# Reshaping a nanobody interface with ribosomal protein bS6m

The target, small ribosomal subunit protein bS6m from Phaeosphaeria nodorum: MLYEMIGVVRPGRLSEVKEIAKTAGNIILSQQGVVRGYSNWGTFLLPKPAKKLQSTHHYGHHFIMRFDASARAQHALRRTMSLDPRLIRYSVVKMGEKFEHIKDVPGVAKFR

The starting nanobody: EVQLVESGGGLVQAGGSLRLSCVASGITIKGNTLAWYRQPPGNERDWVATIDDDSSAYADSVKGRFTVSRDNAKNTLYLQMNSLEPEDTATYYCWDFNAEIWGQGTLVTVSS

Structure prediction before any mutation:
């Protein structure tokens, strides 16, 4: 199954974004999944402010990971991401079982 | 009346081990999400590890070397630190996400 993870990290923390993305990818690979790629969307104003560790965040650095995995593997990803307080938000969306079912994602950037 | 009290810090040589404790009073830690943070001299507090009832997660810099655990009967959170490096020198704090409180910290100094 094809999934898309969107992670939101407090701004100014590119090293944390890279670390979290690597951890997310390693969880998928360890469960015999496939990481299709990453996109770095950069920092955007949040539609609704997020509170973490007694701080309110109005902006977040957004990154995307697309991957193929079992339902068990994506559940393992969610468990670990929920425990990482450097992520102020995240989501995992089921995209489809075949590549032709995936729409183009605008504003995609790549990690280097 | 709600307190978290860290202990177990000290001076240790590189490659050594320490076990930190965080004893809670005025709250019960069972069912809560707890974390360890550390603050290197002159730097911000950095996330180290998180634990809930089912799972734990770690920052990359400590994976494979540190283990977070807890004993609900003793109302105590632990951090086992192995293969210590000078870069692990910091004041270590525990945090309870549910009660939103910090401990006072315990200093760990790792000499080369």
């Amino acid at each position: 199954m094809l999934y898309e993870m969107i992670g939101v990290v407090r701004p100014g923390r590119l090293s944390e974004v890279k670390e979290i993305a690597k951890t997310a990818g390693n969880i998928i690979l360890s469960q015999q999944g496939v990481v299709r790629g990453y996109s770095n969307w950069g920092t955007f104003l949040l539609p609704k402010p997020a509170k973490k560790l007694q701080s309110t965040h109005h902006y977040g650095h957004h990154f995307i990971m697309r991957f193929d995995a079992s339902a068990r593997a994506q559940h393992a990803l969610r468990r670990t991401m929920s425990l990482d307080p450097r992520l102020i938000r995240y989501s995992v969306v089921k995209m489809g079982e075949k590549f032709e079912h995936i729409k183009d994602v605008p504003g995609v950037a790549k990690f280097r | 009346e709600v307190q978290l009290v860290e202990s177990g810090g000290g001076l240790v040589q590189a490659g050594g081990s320490l076990r930190l404790s965080c004893v809670a009073s005025g709250i019960t830690i069972k069912g809560n999400t707890l974390a360890w943070y550390r603050q290197p001299p002159g730097n911000e507090r950095d996330w180290v590890a998180t634990i809930d009832d089912d799972s734990s997660a770690y920052a990359d810099s400590v994976k494979g070397r540190f283990t977070v655990s807890r004993d609900n009967a003793k109302n105590t959170l632990y951090l086992q630190m192995n293969s210590l490096e000078p870069e692990d020198t910091a004041t270590y704090y525990c945090w309870d996400f549910n009660a939103e409180i910090w401990g006072q910290g315990t200093l760990v100094t790792v000499s080369s």

Residues are numbered sequentially along each chain, without an antibody numbering scheme. All structures and effects on binding are a model's predictions, reasonable guesses at best, and none has been measured.

The site combines helices and loops. The nanobody's CDR2 gathers around the target's helical Leu83, while framework Trp47 lies against the target's Asp84, Pro85 and Arg86. CDR3 and framework Tyr37 cover a target loop bearing Leu53 and Gln54. Other framework residues make polar contacts with the target's Arg13, Glu19 and Thr23.

Each design is made from and compared with the parent, the best sequence so far. Mutations are always in the nanobody.

## CDR2 and the target's Leu83

The first design is p.Thr50Glu/p.Ser56Gln/p.Ala57Phe/p.Trp95Val. In the parent, Thr50 hydrogen-bonds to the backbone of target Leu83 and rests against that residue, as does Ala57, while Ser56 only grazes it. Trp95, in CDR3, covers target Leu53 and Gln54. Predicted affinity falls sharply, and the model finds no reliable pose. A charge beside Leu83 or the loss of tryptophan's broad surface could be responsible, but the mutations cannot be separated.

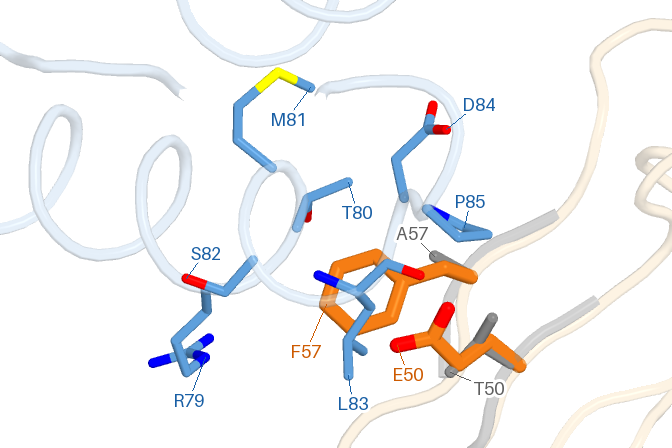
The p.Thr50Glu and p.Ala57Phe mutations are laid onto the parent's pose near target Arg79 to Pro85, with old side chains gray, new ones orange and target residues blue. Dashes in these pictures mark polar contacts in a single prediction; the description keeps to bonds found in a majority of the models.

Next comes p.Asn32Asp/p.Asp54Lys/p.Ser55Glu/p.Ala57Ser. Asn32 and Asp54 have no lasting contact with the target, Ser55 brushes its Arg79 and Leu83, and Ala57 sits against Leu83. This design ranks far worse and cannot be placed with confidence. More polar groups around an exposed leucine may be unfavorable, although the rearranged charges could matter as much.

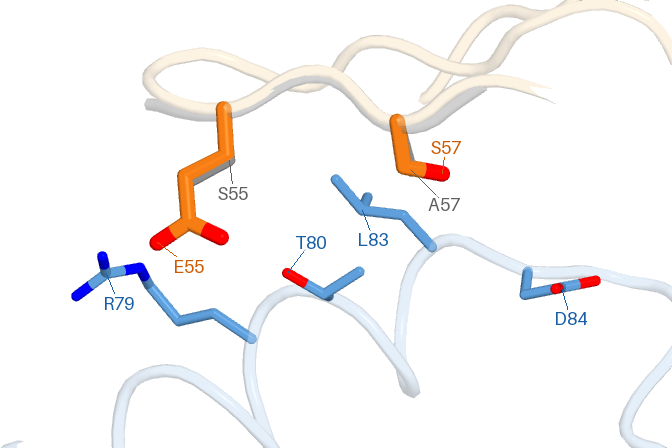
Overlaid on the parent's pose, p.Ser55Glu and p.Ala57Ser appear with target Arg79, Thr80, Leu83 and Asp84.

In p.Asp52Met/p.Ser55Asp, the mutations replace an aspartate lying against target Leu83 and the serine at the edge of Arg79 and Leu83. Predicted binding is greatly reduced, with no dependable pose. Methionine beside a leucine and aspartate near an arginine both look sensible on paper, but side chains also need the right reach and direction.

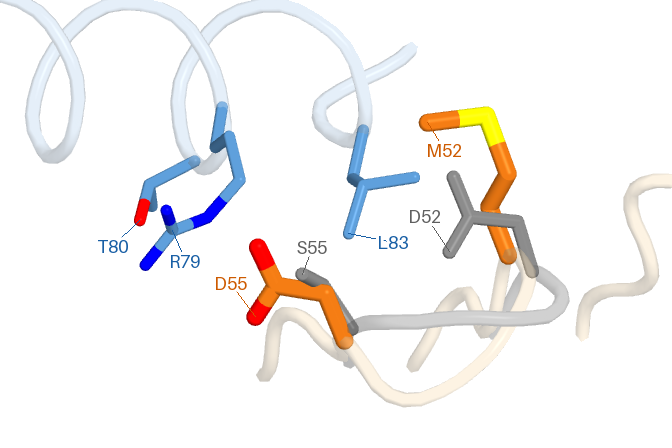
The p.Asp52Met/p.Ser55Asp pair is set on the parent's pose beside target Arg79, Thr80 and Leu83.

## The CDR3 edge and the flanks of CDR2

The single mutation p.Glu100Leu alters a CDR3 residue whose backbone hydrogen-bonds to target Gln54. The design is predicted to bind far more weakly, and its placement becomes uncertain. Leucine retains the backbone atoms, so the contact alone does not explain this. The glutamate may help shape the loop or suit its polar surroundings.

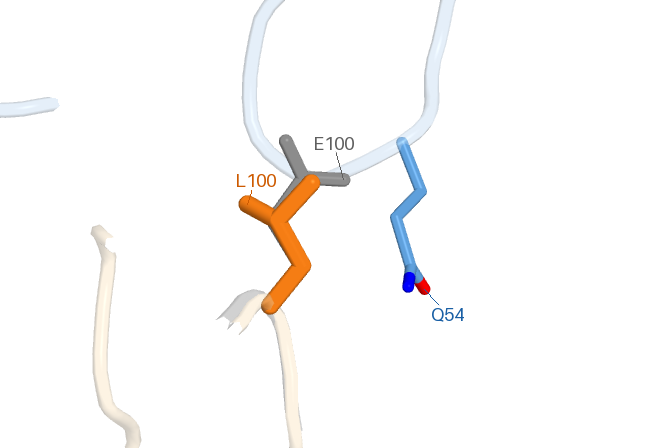
The p.Glu100Leu mutation is superimposed on the parent's pose next to target Gln54.

With p.Asp52Val, only the aspartate resting on target Leu83 changes. Predicted affinity drops steeply, and no convincing complex emerges. A hydrophobic neighbor is evidently not enough reason to add a hydrophobic residue. Valine branches close to the backbone and may distort CDR2, or the position may prefer a polar group.

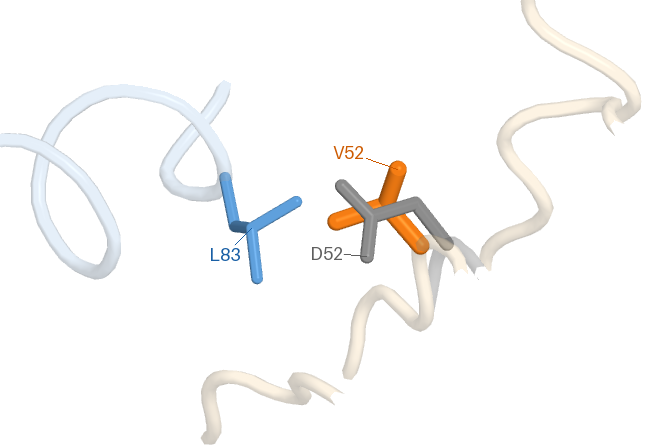
The p.Asp52Val mutation is placed on the parent's pose alongside target Leu83.

The design p.Thr50Ser/p.Ala59Arg changes the threonine bonded to the backbone of target Leu83 and an alanine that skims target Glu19 and Arg86. It ranks better and becomes the parent. Ser50 keeps both the hydrogen bond and the packing, so the methyl group seems dispensable. Arg59 ends up near target Arg86, where like charges would normally repel. These contacts do not account for the gain, and neither mutation can claim it alone.

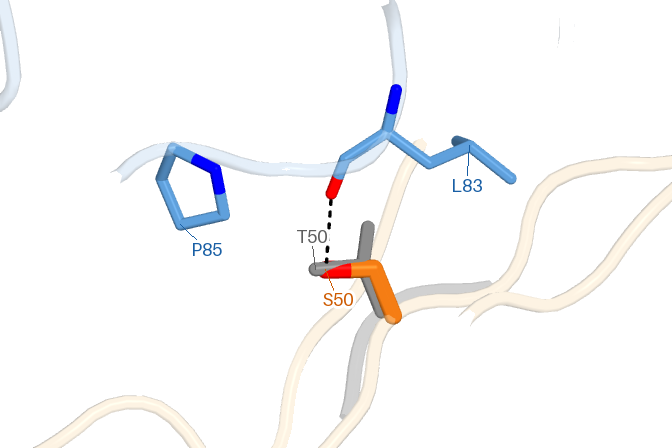
The p.Thr50Ser mutation is shown with target Leu83 and Pro85.

In p.Asp52Leu/p.Glu100Tyr, the replaced residues are again those that meet target Leu83 and, through the backbone, Gln54. Predicted binding is reduced. Leu52 makes only glancing contact with Leu83, and Tyr100 leans on Gln54 without the former hydrogen bond. Framework Asp46 gains a salt bridge to target Arg13, which apparently does not make up for these losses.

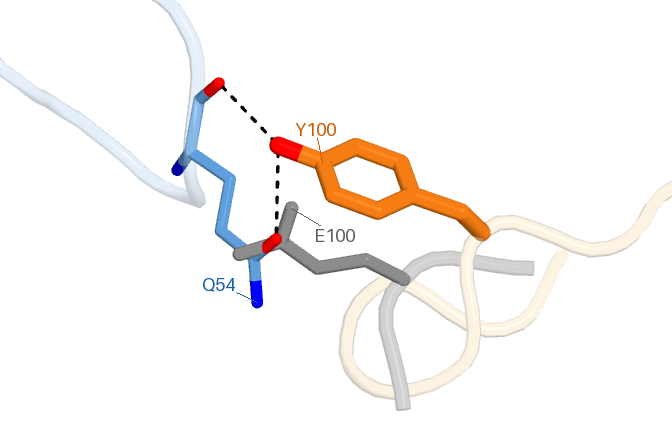
The p.Glu100Tyr mutation is shown beside target Gln54.

## CDR1, CDR2 and the target's helices

The next design is p.Asn32Asp/p.Asp52His/p.Ser55Val/p.Ala57His. Asn32 has no stable partner, Asp52 and Ala57 lie against target Leu83, and Ser55 just reaches Arg79 and Leu83. Predicted affinity rises, and all four mutations are carried forward.

Val55 now packs against Arg79 and Leu83. His57 spans target Thr23, Thr80, Leu83 and Asp84, and hydrogen-bonds to Asp84. Asp32 still has no steady contact, and His52 hardly meets Leu83. Elsewhere, the nanobody's Asp46 forms a salt bridge with target Arg10, while approaching the like-charged Glu16. Positions 55 and 57 offer the likeliest explanation, though neither is isolated: valine supplies a compact nonpolar surface, and histidine combines a flat ring with hydrogen bonding.

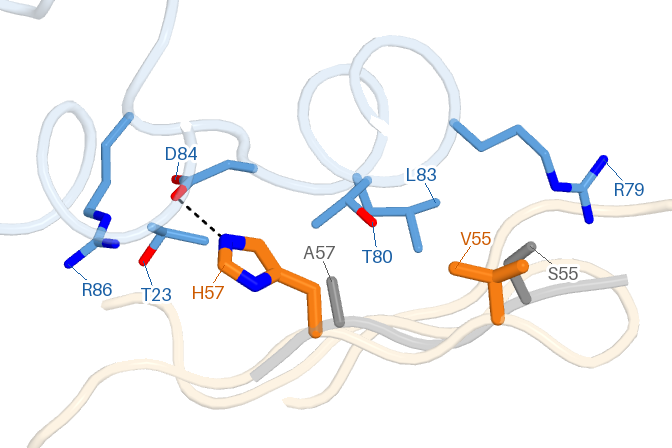
The p.Ala57His and p.Ser55Val mutations are shown among target Thr23, Arg79, Thr80, Leu83, Asp84 and Arg86.

In p.Asp53Lys/p.Arg59Lys, Asp53 starts at the fringe of target Arg79, and Arg59 near target Arg86. The design ranks much worse, without a trustworthy pose. Reversing a charge near Arg79 could introduce repulsion, although the milder exchange at position 59 may also contribute.

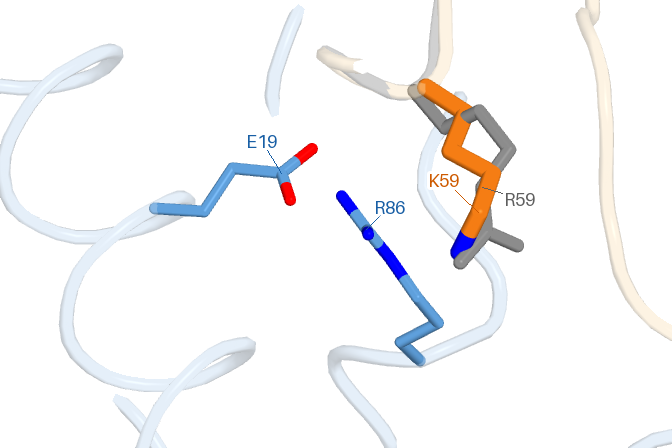
The p.Arg59Lys mutation is laid onto the parent's pose near target Glu19 and Arg86.

The pair p.Thr33Leu/p.Ser56Leu replaces small CDR1 and CDR2 residues that each lightly touch target Leu83. Predicted affinity falls a long way, and the model cannot settle on a complex. Leucine may crowd the site or disturb either loop, since a light contact need not mean there is room to fill.

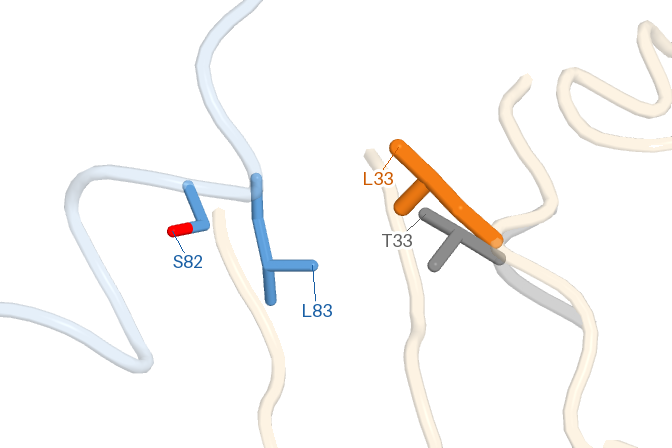
The p.Thr33Leu mutation is overlaid on the parent's pose by target Ser82 and Leu83.

Next is p.Ser50Thr/p.His52Asp/p.Val55Tyr/p.His57Gly. Ser50 bonds to the backbone of target Leu83, His52 grazes that residue, Val55 covers Arg79 and Leu83, and His57 reaches from Thr23 to Asp84. Predicted binding is severely reduced, and the pose is unreliable. Thr50 and Asp52 were compatible with the starting pose, so suspicion falls more on the lost histidine ring at 57 and the bulky tyrosine at 55.

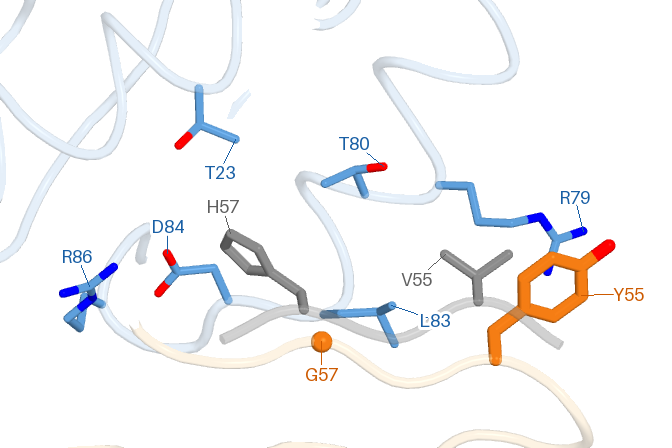
The p.His57Gly and p.Val55Tyr mutations appear with target Thr23, Arg79, Thr80, Leu83, Asp84 and Arg86.

The design p.Ser50Thr/p.His52Asp/p.Val55Ala/p.Arg59Ala changes the same contacts with target Leu83 and Arg79 at positions 50, 52 and 55, along with the arginine near target Arg86. It ranks far below the parent and yields no confident placement. His57 is still present, so it cannot hold the modelled interface by itself. Its value may depend on neighbors such as Val55.

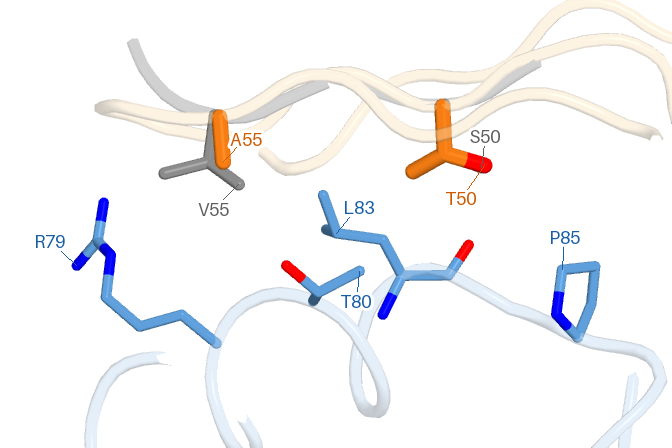
The p.Ser50Thr and p.Val55Ala mutations are set on the parent's pose near target Arg79, Thr80, Leu83 and Pro85.

With p.Val55Lys/p.Tyr58Arg, the nanobody exchanges the valine on target Arg79 and Leu83 and a tyrosine that brushes target Glu19. This design is predicted to bind more weakly. Lys55 stays against Leu83 and hydrogen-bonds to target Thr80, but no longer packs on Arg79. Arg58 finds no steady partner, and His57 loses its contact with target Thr23. The new bond probably fails to repay the lost packing, and lysine's charge may sit poorly near Arg79.

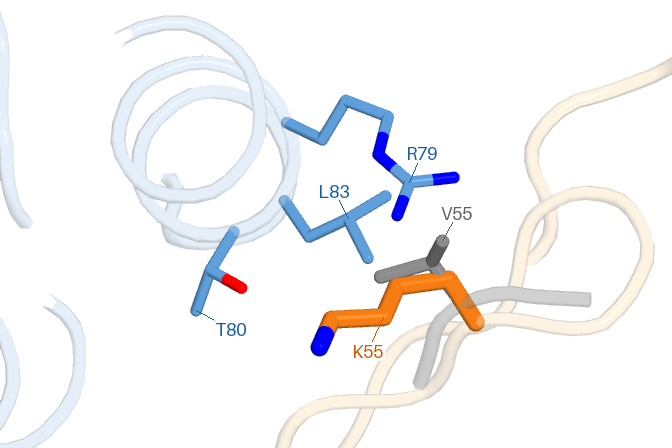
The p.Val55Lys mutation is shown with target Arg79, Thr80 and Leu83.

The mutation p.Ser50Asp replaces the serine that rests on target Leu83 and hydrogen-bonds to its backbone. Predicted affinity plunges, leaving no credible pose. Serine and threonine can donate a hydrogen bond to a backbone carbonyl, whereas a charged carboxylate cannot and is costly to bury. That reading also fits the earlier design containing Glu50.

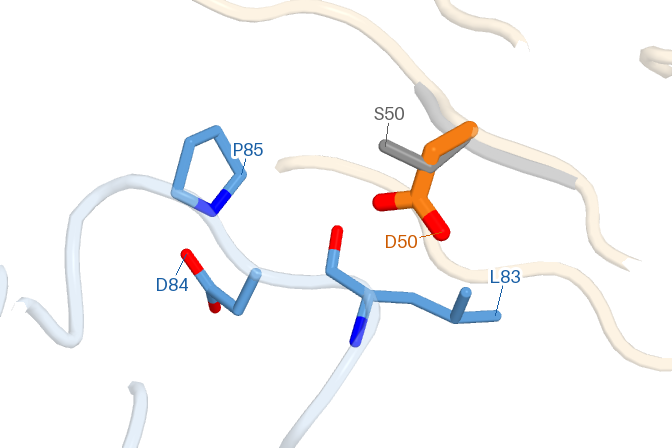
The p.Ser50Asp mutation is superimposed on the parent's pose beside target Leu83, Asp84 and Pro85.

## The target's Leu53 loop and the rim of the site

In CDR3, p.Phe97His replaces a ring that lies against target Leu53 and Pro85. The design is predicted to bind more tightly and becomes the parent. His97 has no persistent target contact, and the nanobody's Trp95 also leaves Leu53, while framework Trp102 comes to rest on target Gln54. The gain belongs to this mutation, but the contacts do not readily explain it. A more polar ring may let CDR3 settle differently.

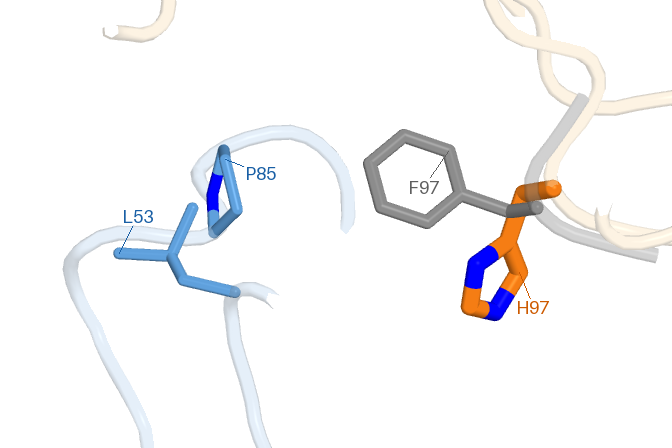
The p.Phe97His mutation is shown with target Leu53 and Pro85.

The design p.Lys30Ser/p.Tyr58Asp changes a CDR1 lysine with no steady contact and the tyrosine skirting target Glu19. Predicted binding is essentially unchanged, so the parent stays. Ser30 remains without a partner, and Asp58 only brushes Glu19. The nanobody's Arg59 gains a salt bridge to target Glu16 as its Glu44 loses one to target Arg13. These shifts may cancel, or simply matter little.

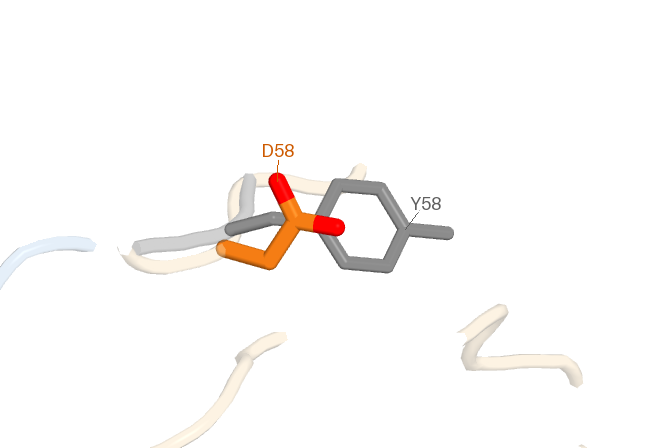
The p.Tyr58Asp mutation is shown with no target residue close enough to draw.

The mutation p.Val55Gly removes the side chain packed against target Arg79 and Leu83. The design ranks far worse, with no dependable pose. Here position 55 is isolated, which supports a real role for valine in the model. Glycine probably both uncovers the nonpolar patch and makes the loop more flexible.

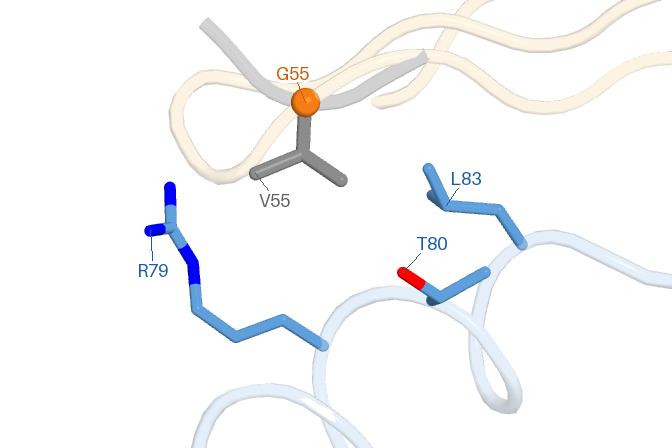
The p.Val55Gly mutation is laid onto the parent's pose near target Arg79, Thr80 and Leu83.

## The whole interface

The best design overall is the one produced by p.Phe97His: EVQLVESGGGLVQAGGSLRLSCVASGITIKGDTLAWYRQPPGNERDWVASIHDDVSHYRDSVKGRFTVSRDNAKNTLYLQMNSLEPEDTATYYCWDHNAEIWGQGTLVTVSS

It carries p.Asn32Asp/p.Thr50Ser/p.Asp52His/p.Ser55Val/p.Ala57His/p.Ala59Arg/p.Phe97His, ranks far better than the starting nanobody and has a confidently predicted interface.

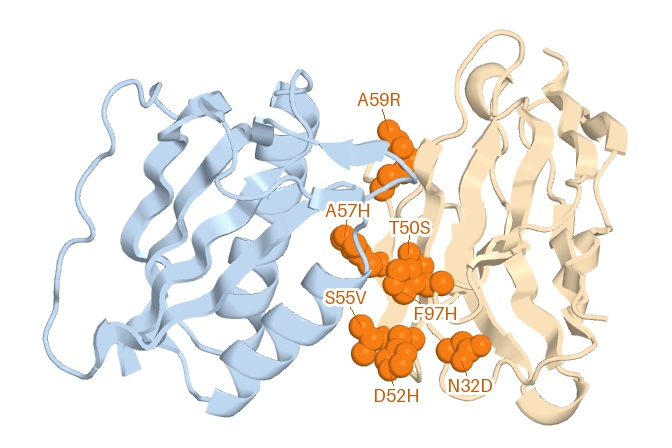
The final complex is shown with the target pale blue, the nanobody pale orange and the side chains that differ from the start as orange spheres.

The predictions favor a close fit around target Leu83. In the nanobody, that means a small hydroxyl side chain at 50 for the backbone hydrogen bond, a compact hydrophobic valine at 55 against Arg79 and Leu83, and a histidine at 57 that packs while bonding to Asp84. The evidence for His57, like that for His52 and Arg59, comes only from combined mutations.

Aromatic framework residues support this center, with Trp47 on target Asp84 to Arg86, Tyr37 on Leu53 and Trp102 on Gln54. Around it, the nanobody's acidic residues meet the target's basic ones: Glu44 pairs with Arg13, Asp46 with Arg10 and Arg13, Asp54 with Arg79, and Asp60 with Lys22. In CDR3, the predictions prefer histidine to phenylalanine at 97 and favor keeping Glu100.

They argue against a carboxylate at 50, glycine at 55, valine at 52 and leucine at 100. Less certainly, they discourage other aliphatic residues at 52, charged or bulky ones at 55, leucine at 33 or 56, and positive charge near target Arg79.